# Antibody Fv variants against a Lachnospiraceae RelE/ParE family toxin

Target, a type II toxin-antitoxin system RelE/ParE family toxin (possibly one domain of it): MITYDIDYSPQAIRDMDDIFDDVLLVSCDLDITHRYLDDLQDKIESMSKHPKTGTPLYYEELFTGYYSVRFKEYLAFYRLEGTMMYVDRVLQRKRDYMSILFGHVKDEDKPF

Starting Fv: VH: QITLKESGPTLVKPTQTLTLTCTVSGFSLTDYDVHWIRQPPGKALEWLGVIYADDDKTYNAAFMSRLTITKDNSKNQVVLTMNNMDPVDTATYYCARSPDDNFEFDYWGQGTLVTVSS VL: DIQMTQSPSSLSASVGDRVTITCKASQDILDLLAWYQQKPGKAPKLLIYDASNRATGVPDRFSGSGYGTDFTFTISSLQPEDIATYFCQQDYLIKYTFGQGTKLEIK

Here is the predicted structure of the unmutated complex.
């Protein structure tokens, strides 16, 4: 059994900082907010032993190379290279994360 | 046919514990999130909390100390428990589901009015 | 909390009129705003999600627009069955919050 090492992108770190601020705004409680972010991070890191059990992300039936894991209202998107798990984004599940992950929304300019 | 129906007492005395049951049909509690939302008479709707398809929960911080949401997937039931009821808690209580897609609260129960008075 | 401010709080209009209701969020919520119709004694019914998308089975006289903090809900030609309270809801951030509603009456 191989445990993947996890690397968070700069944008994933910013995403989690933004989530911290949002949860603090709503809860008005630092202890609740810290626990929320700890639990989010624990959920992401729980994938390190079996990362292919995450939900694969497809665009028009083509695998994009991303998997996702859900924590409450959020999805963490990661890709696998060698024995590394690269977490690129952590986004609300209701957002248009395809546009966010792949940028420009032209149909002809698909990411894969 | 997707339905949600709230049931439980309609009158509660101050300090008592309210227990409401949401019975669902036409979908699985392992596939959808269920929320509790209330509406005091003449006032805006107020979100109370959610139980997720994977059994995790999030509560509105204002109610967190006295609110518990549980479910039994095999019985198609979601249960709200709210301790230490007060007359300001008089409201119509709704359960509503949330899908994974772009809709929020796409199906609601009819609601049940709970009156808290001496 | 994200505050949702609706205006007007009540509105009287004639059948066939164009009706417009606005909703303002206290912070940027992107397009993550829903509109509901609630008739007396009934559960709310989702009309519009993500600011501008009609829910399934909703007549095309109902529409919405907006992004960021300012949102508009429109009934293009008011019908007698549209008597209800209409309210917005942000679904950007959990602890979902609702506008207080606009009571719509027919003259």
């Amino acid at each position: 059994m191989i445990t993947y090492d996890i690397d968070y992108s700069p944008q994933a770190i910013r995403d989690m900082d933004d989530i911290f601020d949002d949860v603090l705004l709503v809860s008005c409680d630092l202890d609740i907010t810290h626990r929320y972010l700890d639990d989010l991070q624990d959920k992401i890191e729980s994938m390190s032993k079996h990362p292919k059990t995450g939900t694969p992300l497809y665009y028009e039936e083509l695998f994009t190379g991303y998997y996702s894991v859900r924590f409450k209202e959020y999805l963490a998107f990661y890709r696998l290279e060698g024995t590394m798990m690269y977490v690129d984004r952590v986004l609300q599940r209701k957002r248009d994360y395809m546009s966010i992950l792949f940028g420009h929304v032209k149909d002809e300019d698909k990411p894969f | 046919q997707i339905t949600l129906k709230e049931s439980g007492p309609t009158l509660v005395k101050p300090t008592q514990t309210l227990t409401l049951t949401c019975t669902v049909s036409g979908f699985s509690l392992t596939d959808y999130d269920v929320h509790w939302i209330r509406q005091p008479p003449g006032k805006a709707l107020e979100w109370l909390g959610v139980i997720y398809a994977d059994d995790d929960k999030t509560y509105n911080a204002a109610f967190m100390s006295r609110l518990t949401i549980t479910k039994d997937n095999s019985k198609n039931q979601v249960v709200l428990t709210m301790n230490n009821m007060d007359p300001v808690d008089t409201a119509t209580y709704y359960c509503a589901r949330s899908p994974d897609d772009n809709f929020e609260f796409d199906y609601w129960g009819q609601g049940t009015l709970v009156t808290v008075s001496s | 909390d994200i505050q949702m401010t609706q205006s007007p709080s009540s509105l009287s209009a004639s059948v066939g009129d164009r009706v417009t209701i606005t909703c303002k969020a206290s912070q940027d919520i992107l397009d993550l705003l829903a509109w509901y119709q609630q008739k007396p004694g009934k559960a709310p019914k989702l009309l519009i999600y993500d600011a501008s998308n009609r829910a399934t089975g909703v007549p095309d006289r109902f529409s919405g627009s907006g992004y960021g903090t300012d949102f508009t809900f429109t009934i293009s030609s008011l019908q007698p069955e549209d008597i209800a309270t209409y309210f917005c809801q942000q679904d950007y951030l959990i602890k979902y919050t609702f506008g207080q509603g606009t009571k719509l009456e027919i003259k």

The site combines helical residues (D22, L25, V26, S27, I32) with two largely basic strand-and-loop stretches, R70 to E73 and Q92 to R95. Target residues carry no prefix, while H: and L: mark the binder's heavy and light chains, each numbered sequentially rather than by an antibody scheme. At the start, CDR-H2 meets K72 and E73, CDR-H1 and CDR-H3 offer acidic side chains to R70 and R93, and CDR-L3 reaches from D22 and V26 to E73, Q92 and K94.

All structures and outcomes here are computed predictions, not measurements. Each round mutates the incumbent, the best design so far.

## Round 1: H:Y52D/L:Y92N/L:K95W

H:Y52 lies against K72 and E73 and hydrogen-bonds to E73, L:Y92 has a backbone hydrogen bond with Q92, and L:K95 rests on V26. This variant is predicted to bind far less tightly than the starting design, which stays. No reliable complex emerges. Aspartate at H:52 would replace an aromatic ring with a negative charge beside E73, a plausible cost, though any of the three mutations could be responsible.

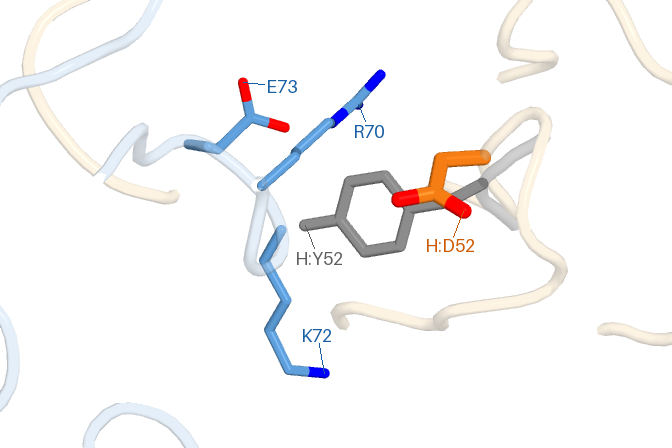
H:Y52D laid onto the earlier pose, with the old side chain gray, the new one orange, and target R70, K72 and E73 blue. These views use one predicted model apiece and draw its polar contacts as dashes; the text follows the consensus of the predictions, so the two can differ.

## Round 2: L:L30R/L:K95I

L:L30, in CDR-L1, has no consistent target contact, and L:K95, in CDR-L3, rests on V26. With both mutations, the binder ranks above the incumbent in predicted binding, and it takes over. L:R30 now leans against R95 despite their like charges, and L:I95 keeps the V26 contact. Arginines can stack, and isoleucine probably suits a valine neighbor better than lysine does, but the two contributions are not separated.

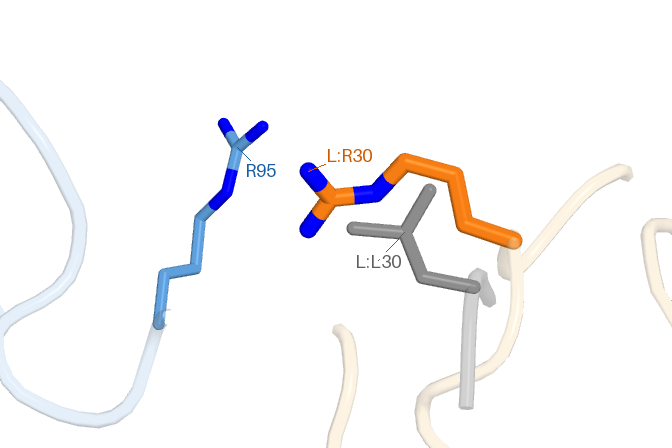
L:L30R beside target R95.

## Round 3: L:Y92H/L:I95L

L:Y92 makes its backbone hydrogen bond with Q92, and L:I95 sits against V26. The predicted call is sharply reduced binding, so both mutations are dropped. The model cannot place this Fv with confidence. A backbone bond need not depend on the side chain, and leucine is still hydrophobic, so the old contacts do not explain the loss.

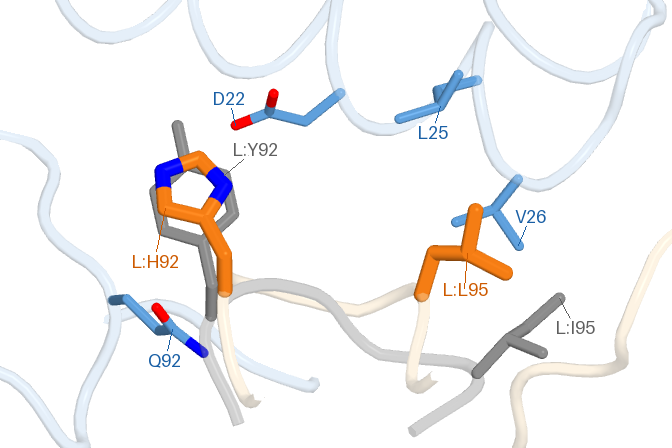
L:Y92H/L:I95L with target D22, L25, V26 and Q92.

## Round 4: L:Y96L

L:Y96, in CDR-L3, hydrogen-bonds to E73. Taken alone, L:Y96L is expected to make binding far weaker, and the incumbent stands. There is no dependable pose to inspect. Leucine lacks both the hydroxyl and the flat ring of tyrosine, and either could matter beside this charged part of the target.

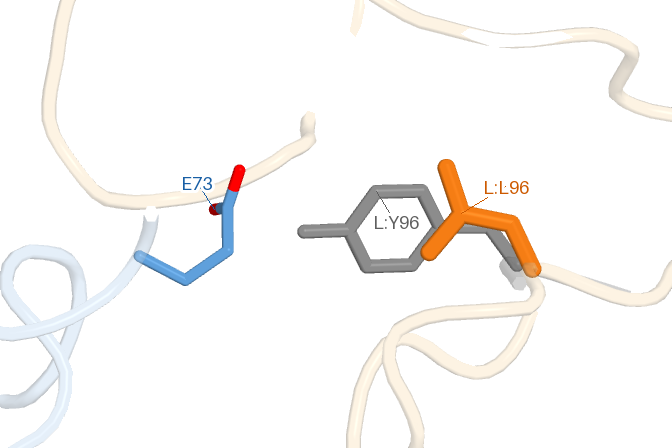
L:Y96L overlaid on the earlier pose, near target E73.

## Round 5: L:Y92N/L:I95P

These positions supply the backbone bond with Q92 and a hydrophobic contact with V26. With asparagine and proline there, the binder is predicted to rank far below the incumbent and is set aside. Its placement is uncertain. Proline may distort CDR-L3, but the loss of L:Y92 is shared with rounds 1 and 3, which suggests that the tyrosine could also support the loop.

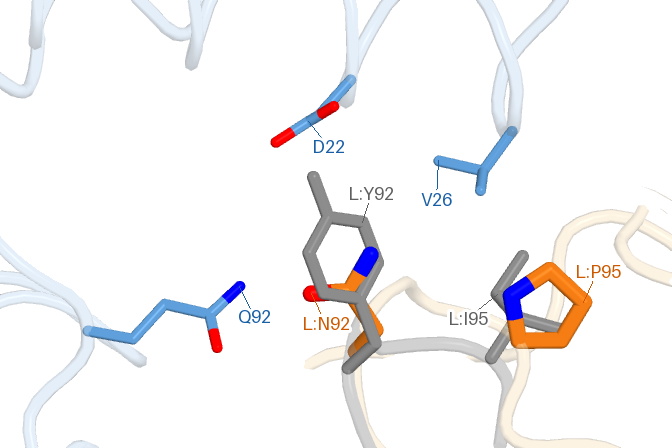
L:Y92N/L:I95P on the earlier pose, with target D22, V26 and Q92.

## Round 6: L:Y96M

Methionine replaces the tyrosine that hydrogen-bonds to E73. The prediction is a large drop in binding, and tyrosine stays. Again no trustworthy complex forms. A flexible side chain fails to substitute, as the branched one did, so hydrophobic bulk alone seems insufficient here.

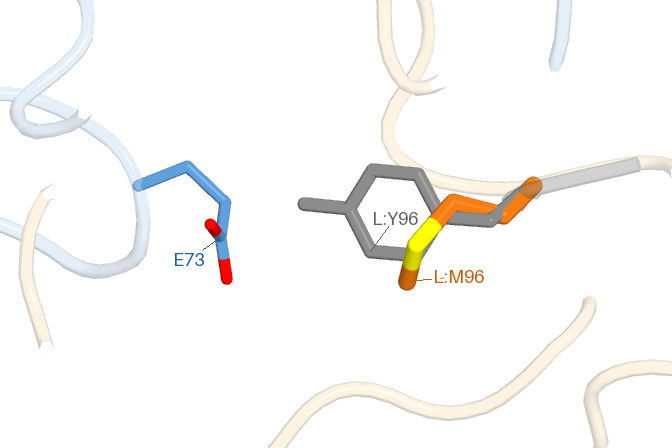
L:Y96M superimposed on the earlier pose, next to target E73.

## Round 7: H:D56S/L:L32S/L:L93I

H:D56 lies against K72 and forms a salt bridge with it, L:L32 grazes Q92, and L:L93 rests on D22 and V26. This variant is predicted to bind more tightly than the incumbent, and all three mutations carry forward. H:S56 only brushes K72, L:S32 gains a hydrogen bond to K94, and L:I93 keeps the helix contacts. A small polar partner for K94, or a better fit against the helix, may outweigh the lost salt bridge.

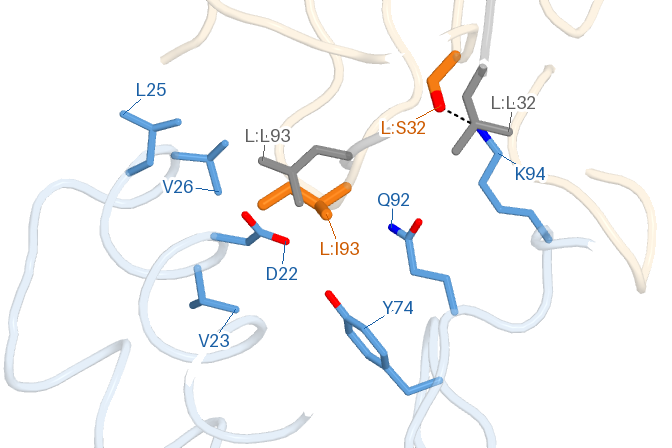
L:L93I/L:L32S with target D22, V23, L25, V26, Y74, Q92 and K94.

## Round 8: H:D54W/L:I93L

H:D54, in CDR-H2, only just reaches K43, while L:I93 sits against D22 and V26. With this pair, the binder is expected to rank far below the incumbent, which is retained. No clear binding mode is predicted. Leucine at L:93 is compatible with the earlier complexes, so the bulky tryptophan is the stronger suspect, although it is not tested alone.

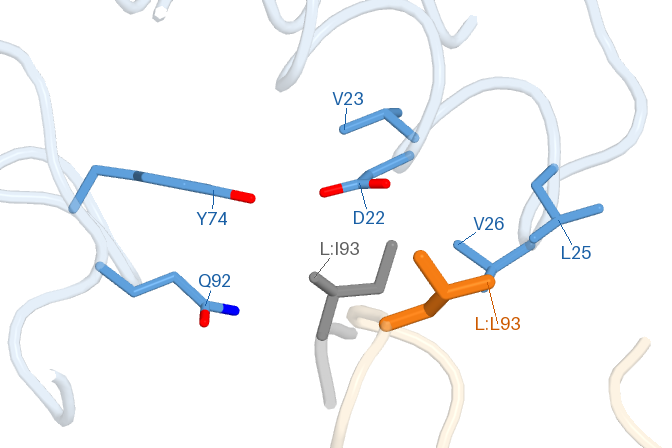
L:I93L on the earlier pose, among target D22, V23, L25, V26, Y74 and Q92.

## Round 9: H:D33G/H:Y52R/L:D91S

H:D33 forms salt bridges with R70 and R93, H:Y52 contacts K72 and E73, and L:D91 holds K94 through a salt bridge and a backbone hydrogen bond. The predicted call is much weaker binding, and nothing is kept. The pose is unresolved. Removing two acids and adding an arginine probably spoils the charge match with this basic surface.

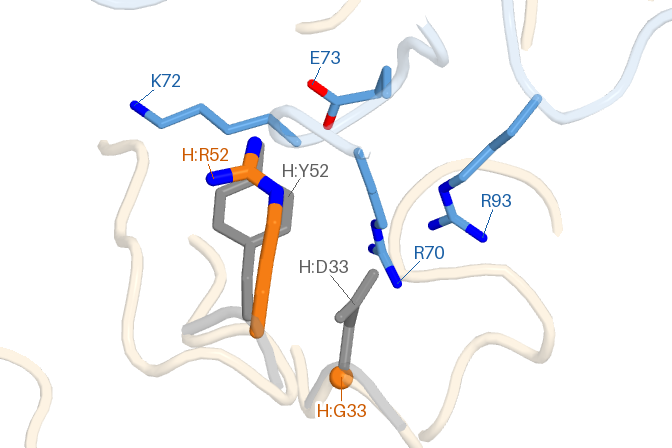
H:Y52R/H:D33G laid onto the earlier pose, with target R70, K72, E73 and R93.

## Round 10: H:D100I/H:N102F/L:Y96L

In CDR-H3, H:D100 has a backbone hydrogen bond with R93 and H:N102 lies against K94, while L:Y96 bonds to E73. The variant is expected to bind far less tightly than the incumbent and is discarded. It has no convincing placement. L:Y96L is damaging by itself in round 4, so this result says little about the two hydrophobic CDR-H3 mutations.

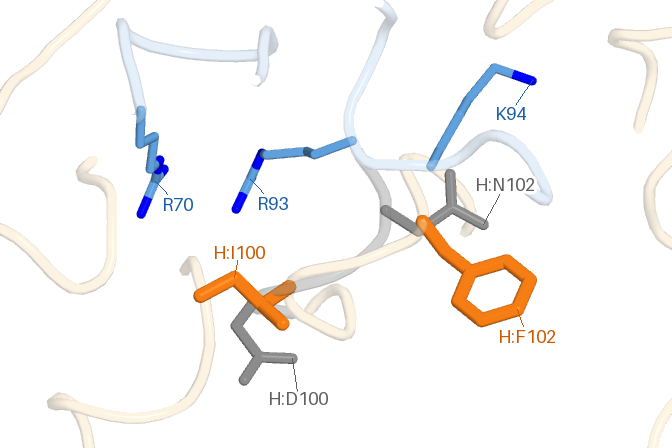
H:N102F/H:D100I with target R70, R93 and K94.

## Round 11: H:S56D

H:S56 makes only glancing contact with K72, and this mutation restores the starting aspartate. With H:S56D, the binder ranks above the incumbent in modelled binding and replaces it. H:D56 settles against K72, plausibly helped by their opposite charges, although no salt bridge is modelled. This suggests that the gain in round 7 comes from its light-chain mutations. The hydrogen bond from L:Y96 to E73 disappears, so that tyrosine's value may lie partly in its ring.

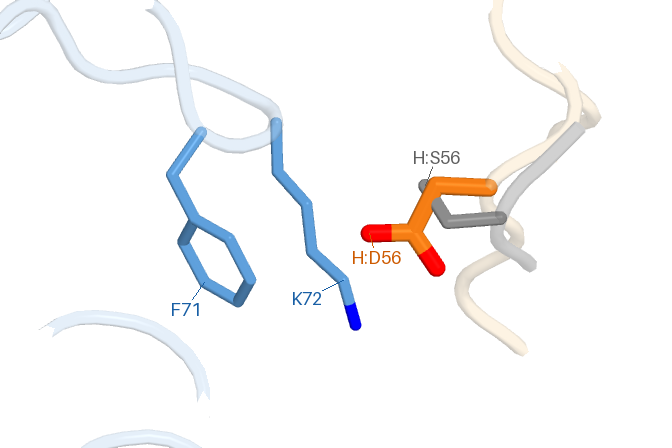
H:S56D beside target F71 and K72.

## Round 12: H:D56W/L:I93N

H:D56 rests against K72, and L:I93 against D22 and V26. The computed verdict is a steep loss of binding, leaving the incumbent in place. The model finds no reliable arrangement. Tryptophan removes an acid next to the lysine, and asparagine puts a polar group beside the valine; either could be costly.

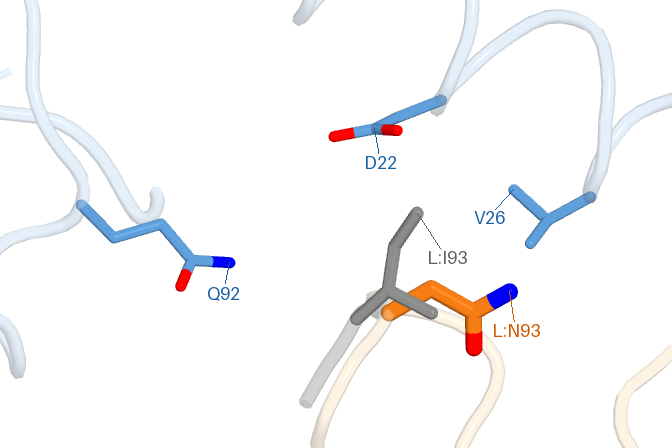
L:I93N overlaid on the earlier pose, with target D22, V26 and Q92.

## Round 13: H:P99Q

H:P99, in CDR-H3, only skims R93. Taken alone, H:P99Q is predicted to weaken binding greatly, so proline stays. The glutamine finds no lasting target contact. H:N102 loses its hydrogen bond and packing with K94, and L:D91 loses its backbone bond to that lysine. Salt bridges appear from H:D56 to K72 and from L:D50 to K94 without rescuing the design. Proline probably holds CDR-H3 in a shape that lets other residues engage K94.

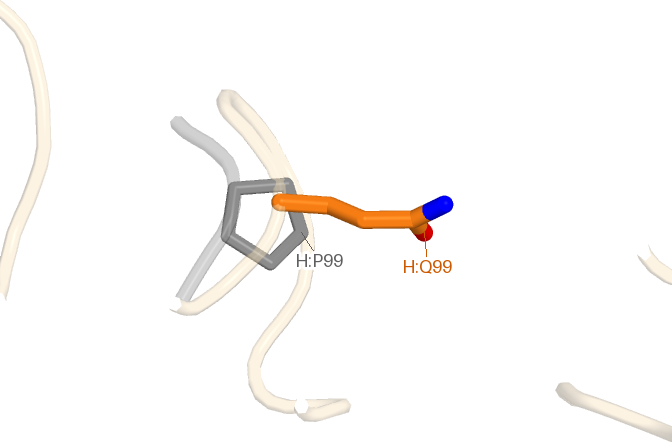
H:P99Q, with no target residue near enough to be drawn.

## Round 14: H:D33G/H:D100K/H:F103T

H:D33 pairs with R70 and R93, H:D100 has a backbone bond with R93, and H:F103 nestles against E73, R93 and K94. With these mutations, the binder ranks far below the incumbent in computed binding and is not kept. Its placement is in doubt. Likely costs include two lost acids, a new positive charge near the arginines and a missing aromatic ring, in unknown proportions.

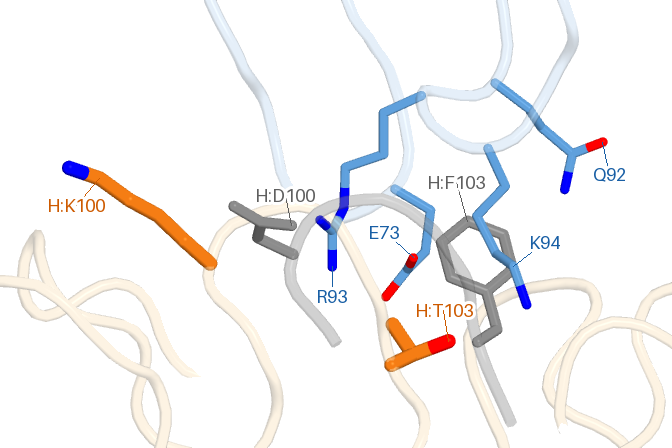
H:F103T/H:D100K with target E73, Q92, R93 and K94.

## Round 15: H:D33Y/L:R30S/L:I93Y

The old residues supply salt bridges to R70 and R93, packing against R95, and contact with D22 and V26, respectively. The predicted call is greatly reduced binding, and the incumbent holds. No credible pose is available. As in rounds 9 and 14, losing H:D33 is a suspect, but tyrosine at L:93 could also crowd the helix, and serine may be too short to reach R95.

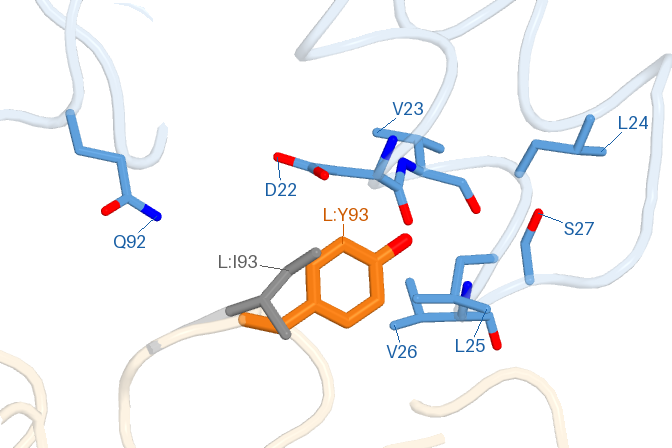
L:I93Y on the earlier pose, with target D22 through S27 and Q92.

## Round 16: H:D101K/L:D91Y/L:Y92I

H:D101 lightly touches R93 and K94, L:D91 has its salt bridge and backbone bond with K94, and L:Y92 has a backbone bond with Q92. This variant is predicted to bind far less tightly than the incumbent and is dropped.

H:K101 gains a backbone-to-backbone hydrogen bond with K94 and a hydrogen bond to target Y97. L:Y91 lies against K94, L:I92 keeps the Q92 bond, and the H:D56 salt bridge and the L:Y96 bond to E73 return. However, K94 loses the L:D91 salt bridge, the H:N102 hydrogen bond and contact with H:F103, while L:R30 no longer rests on R95. Disrupting the side chains around K94 probably outweighs the additions.

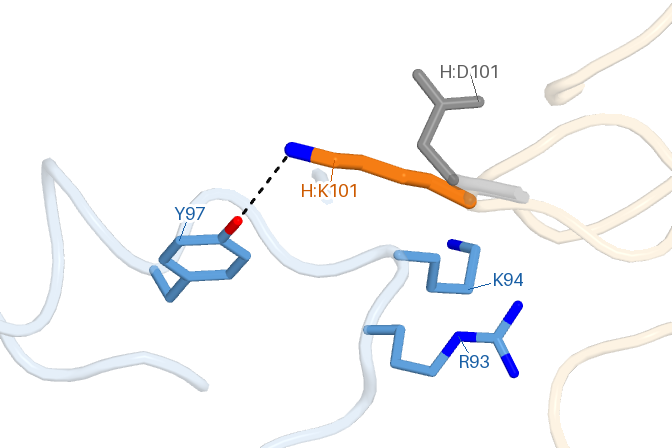
H:D101K with target R93, K94 and Y97.

## Round 17: H:F103L

The ring of H:F103 contacts E73, R93 and K94. With H:F103L, the binder is expected to rank far below the incumbent, so phenylalanine remains. Leucine reaches only K94, H:N102 loses its hold on that lysine, and H:T58 loses its hydrogen bond to K72. The H:D56 salt bridge and the L:Y96 bond to E73 reappear but do not compensate. The broad ring seems to fill a space between the two target loops that leucine cannot span.

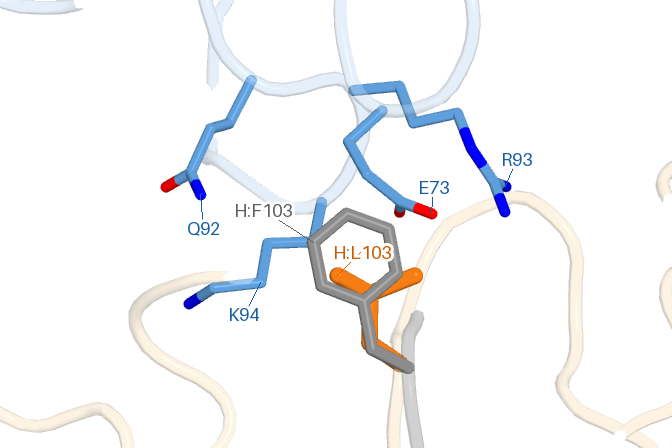
H:F103L with target E73, Q92, R93 and K94.

## Round 18: H:Y52W/H:F103M/L:D91S

H:Y52 lies along K72 and hydrogen-bonds to E73, H:F103 touches both target loops, and L:D91 pairs with K94. The prediction is far weaker binding, and the incumbent is unchanged. The complex cannot be modelled with confidence. Given round 17, losing the phenylalanine ring may be enough, though the larger tryptophan and the missing acid could contribute.

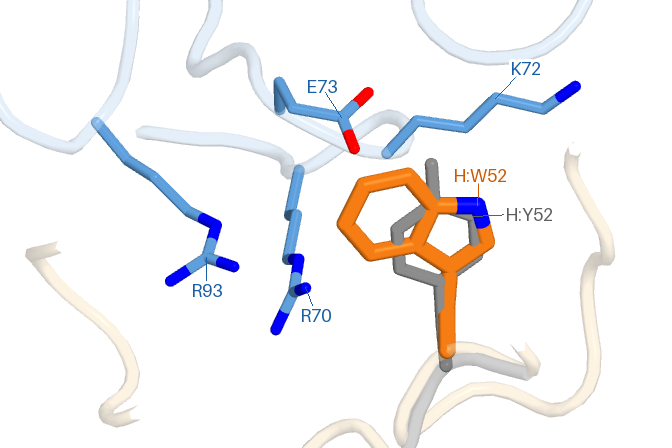
H:Y52W laid onto the earlier pose, with target R70, K72, E73 and R93.

## The best design and what the predictions favor

The best design is the incumbent from round 11, which carries L:L30R/L:L32S/L:L93I/L:K95I with the starting heavy chain. Its interface is confidently modelled, and it is predicted to bind far better than the starting Fv.

Final Fv: VH: QITLKESGPTLVKPTQTLTLTCTVSGFSLTDYDVHWIRQPPGKALEWLGVIYADDDKTYNAAFMSRLTITKDNSKNQVVLTMNNMDPVDTATYYCARSPDDNFEFDYWGQGTLVTVSS VL: DIQMTQSPSSLSASVGDRVTITCKASQDIRDSLAWYQQKPGKAPKLLIYDASNRATGVPDRFSGSGYGTDFTFTISSLQPEDIATYFCQQDYIIIYTFGQGTKLEIK

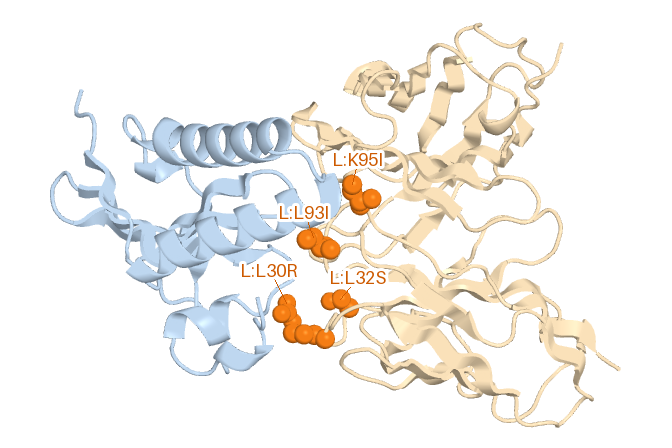
The whole final complex, with the target pale blue, the binder pale orange, and side chains that differ from the start as orange spheres.

Against the basic stretches, the predictions favor acidic and small polar partners: H:D33 for R70 and R93, H:D56 for K72, and L:D91, L:S32 and H:N102 around K94. Of these, only H:D56 is tested alone. L:R30 against R95 is a tolerated exception to charge matching. Against the helix at D22 and V26, they favor branched hydrophobic side chains, with isoleucine at L:93 and L:95, although each arrives alongside other mutations.

Shape appears to matter as well. Single mutations support keeping the aromatic rings of H:F103 and L:Y96, and proline at H:99 despite its minimal contact. Combined mutations give weaker support for the tyrosines at H:52 and L:92.

The predictions disfavor replacing those rings with nonaromatic side chains, trading acids for neutral or positive residues near the basic patch, and disturbing CDR-H3 around K94. Extra salt bridges or hydrogen bonds elsewhere do not rescue predicted binding in the variants that loosen the fit around that lysine.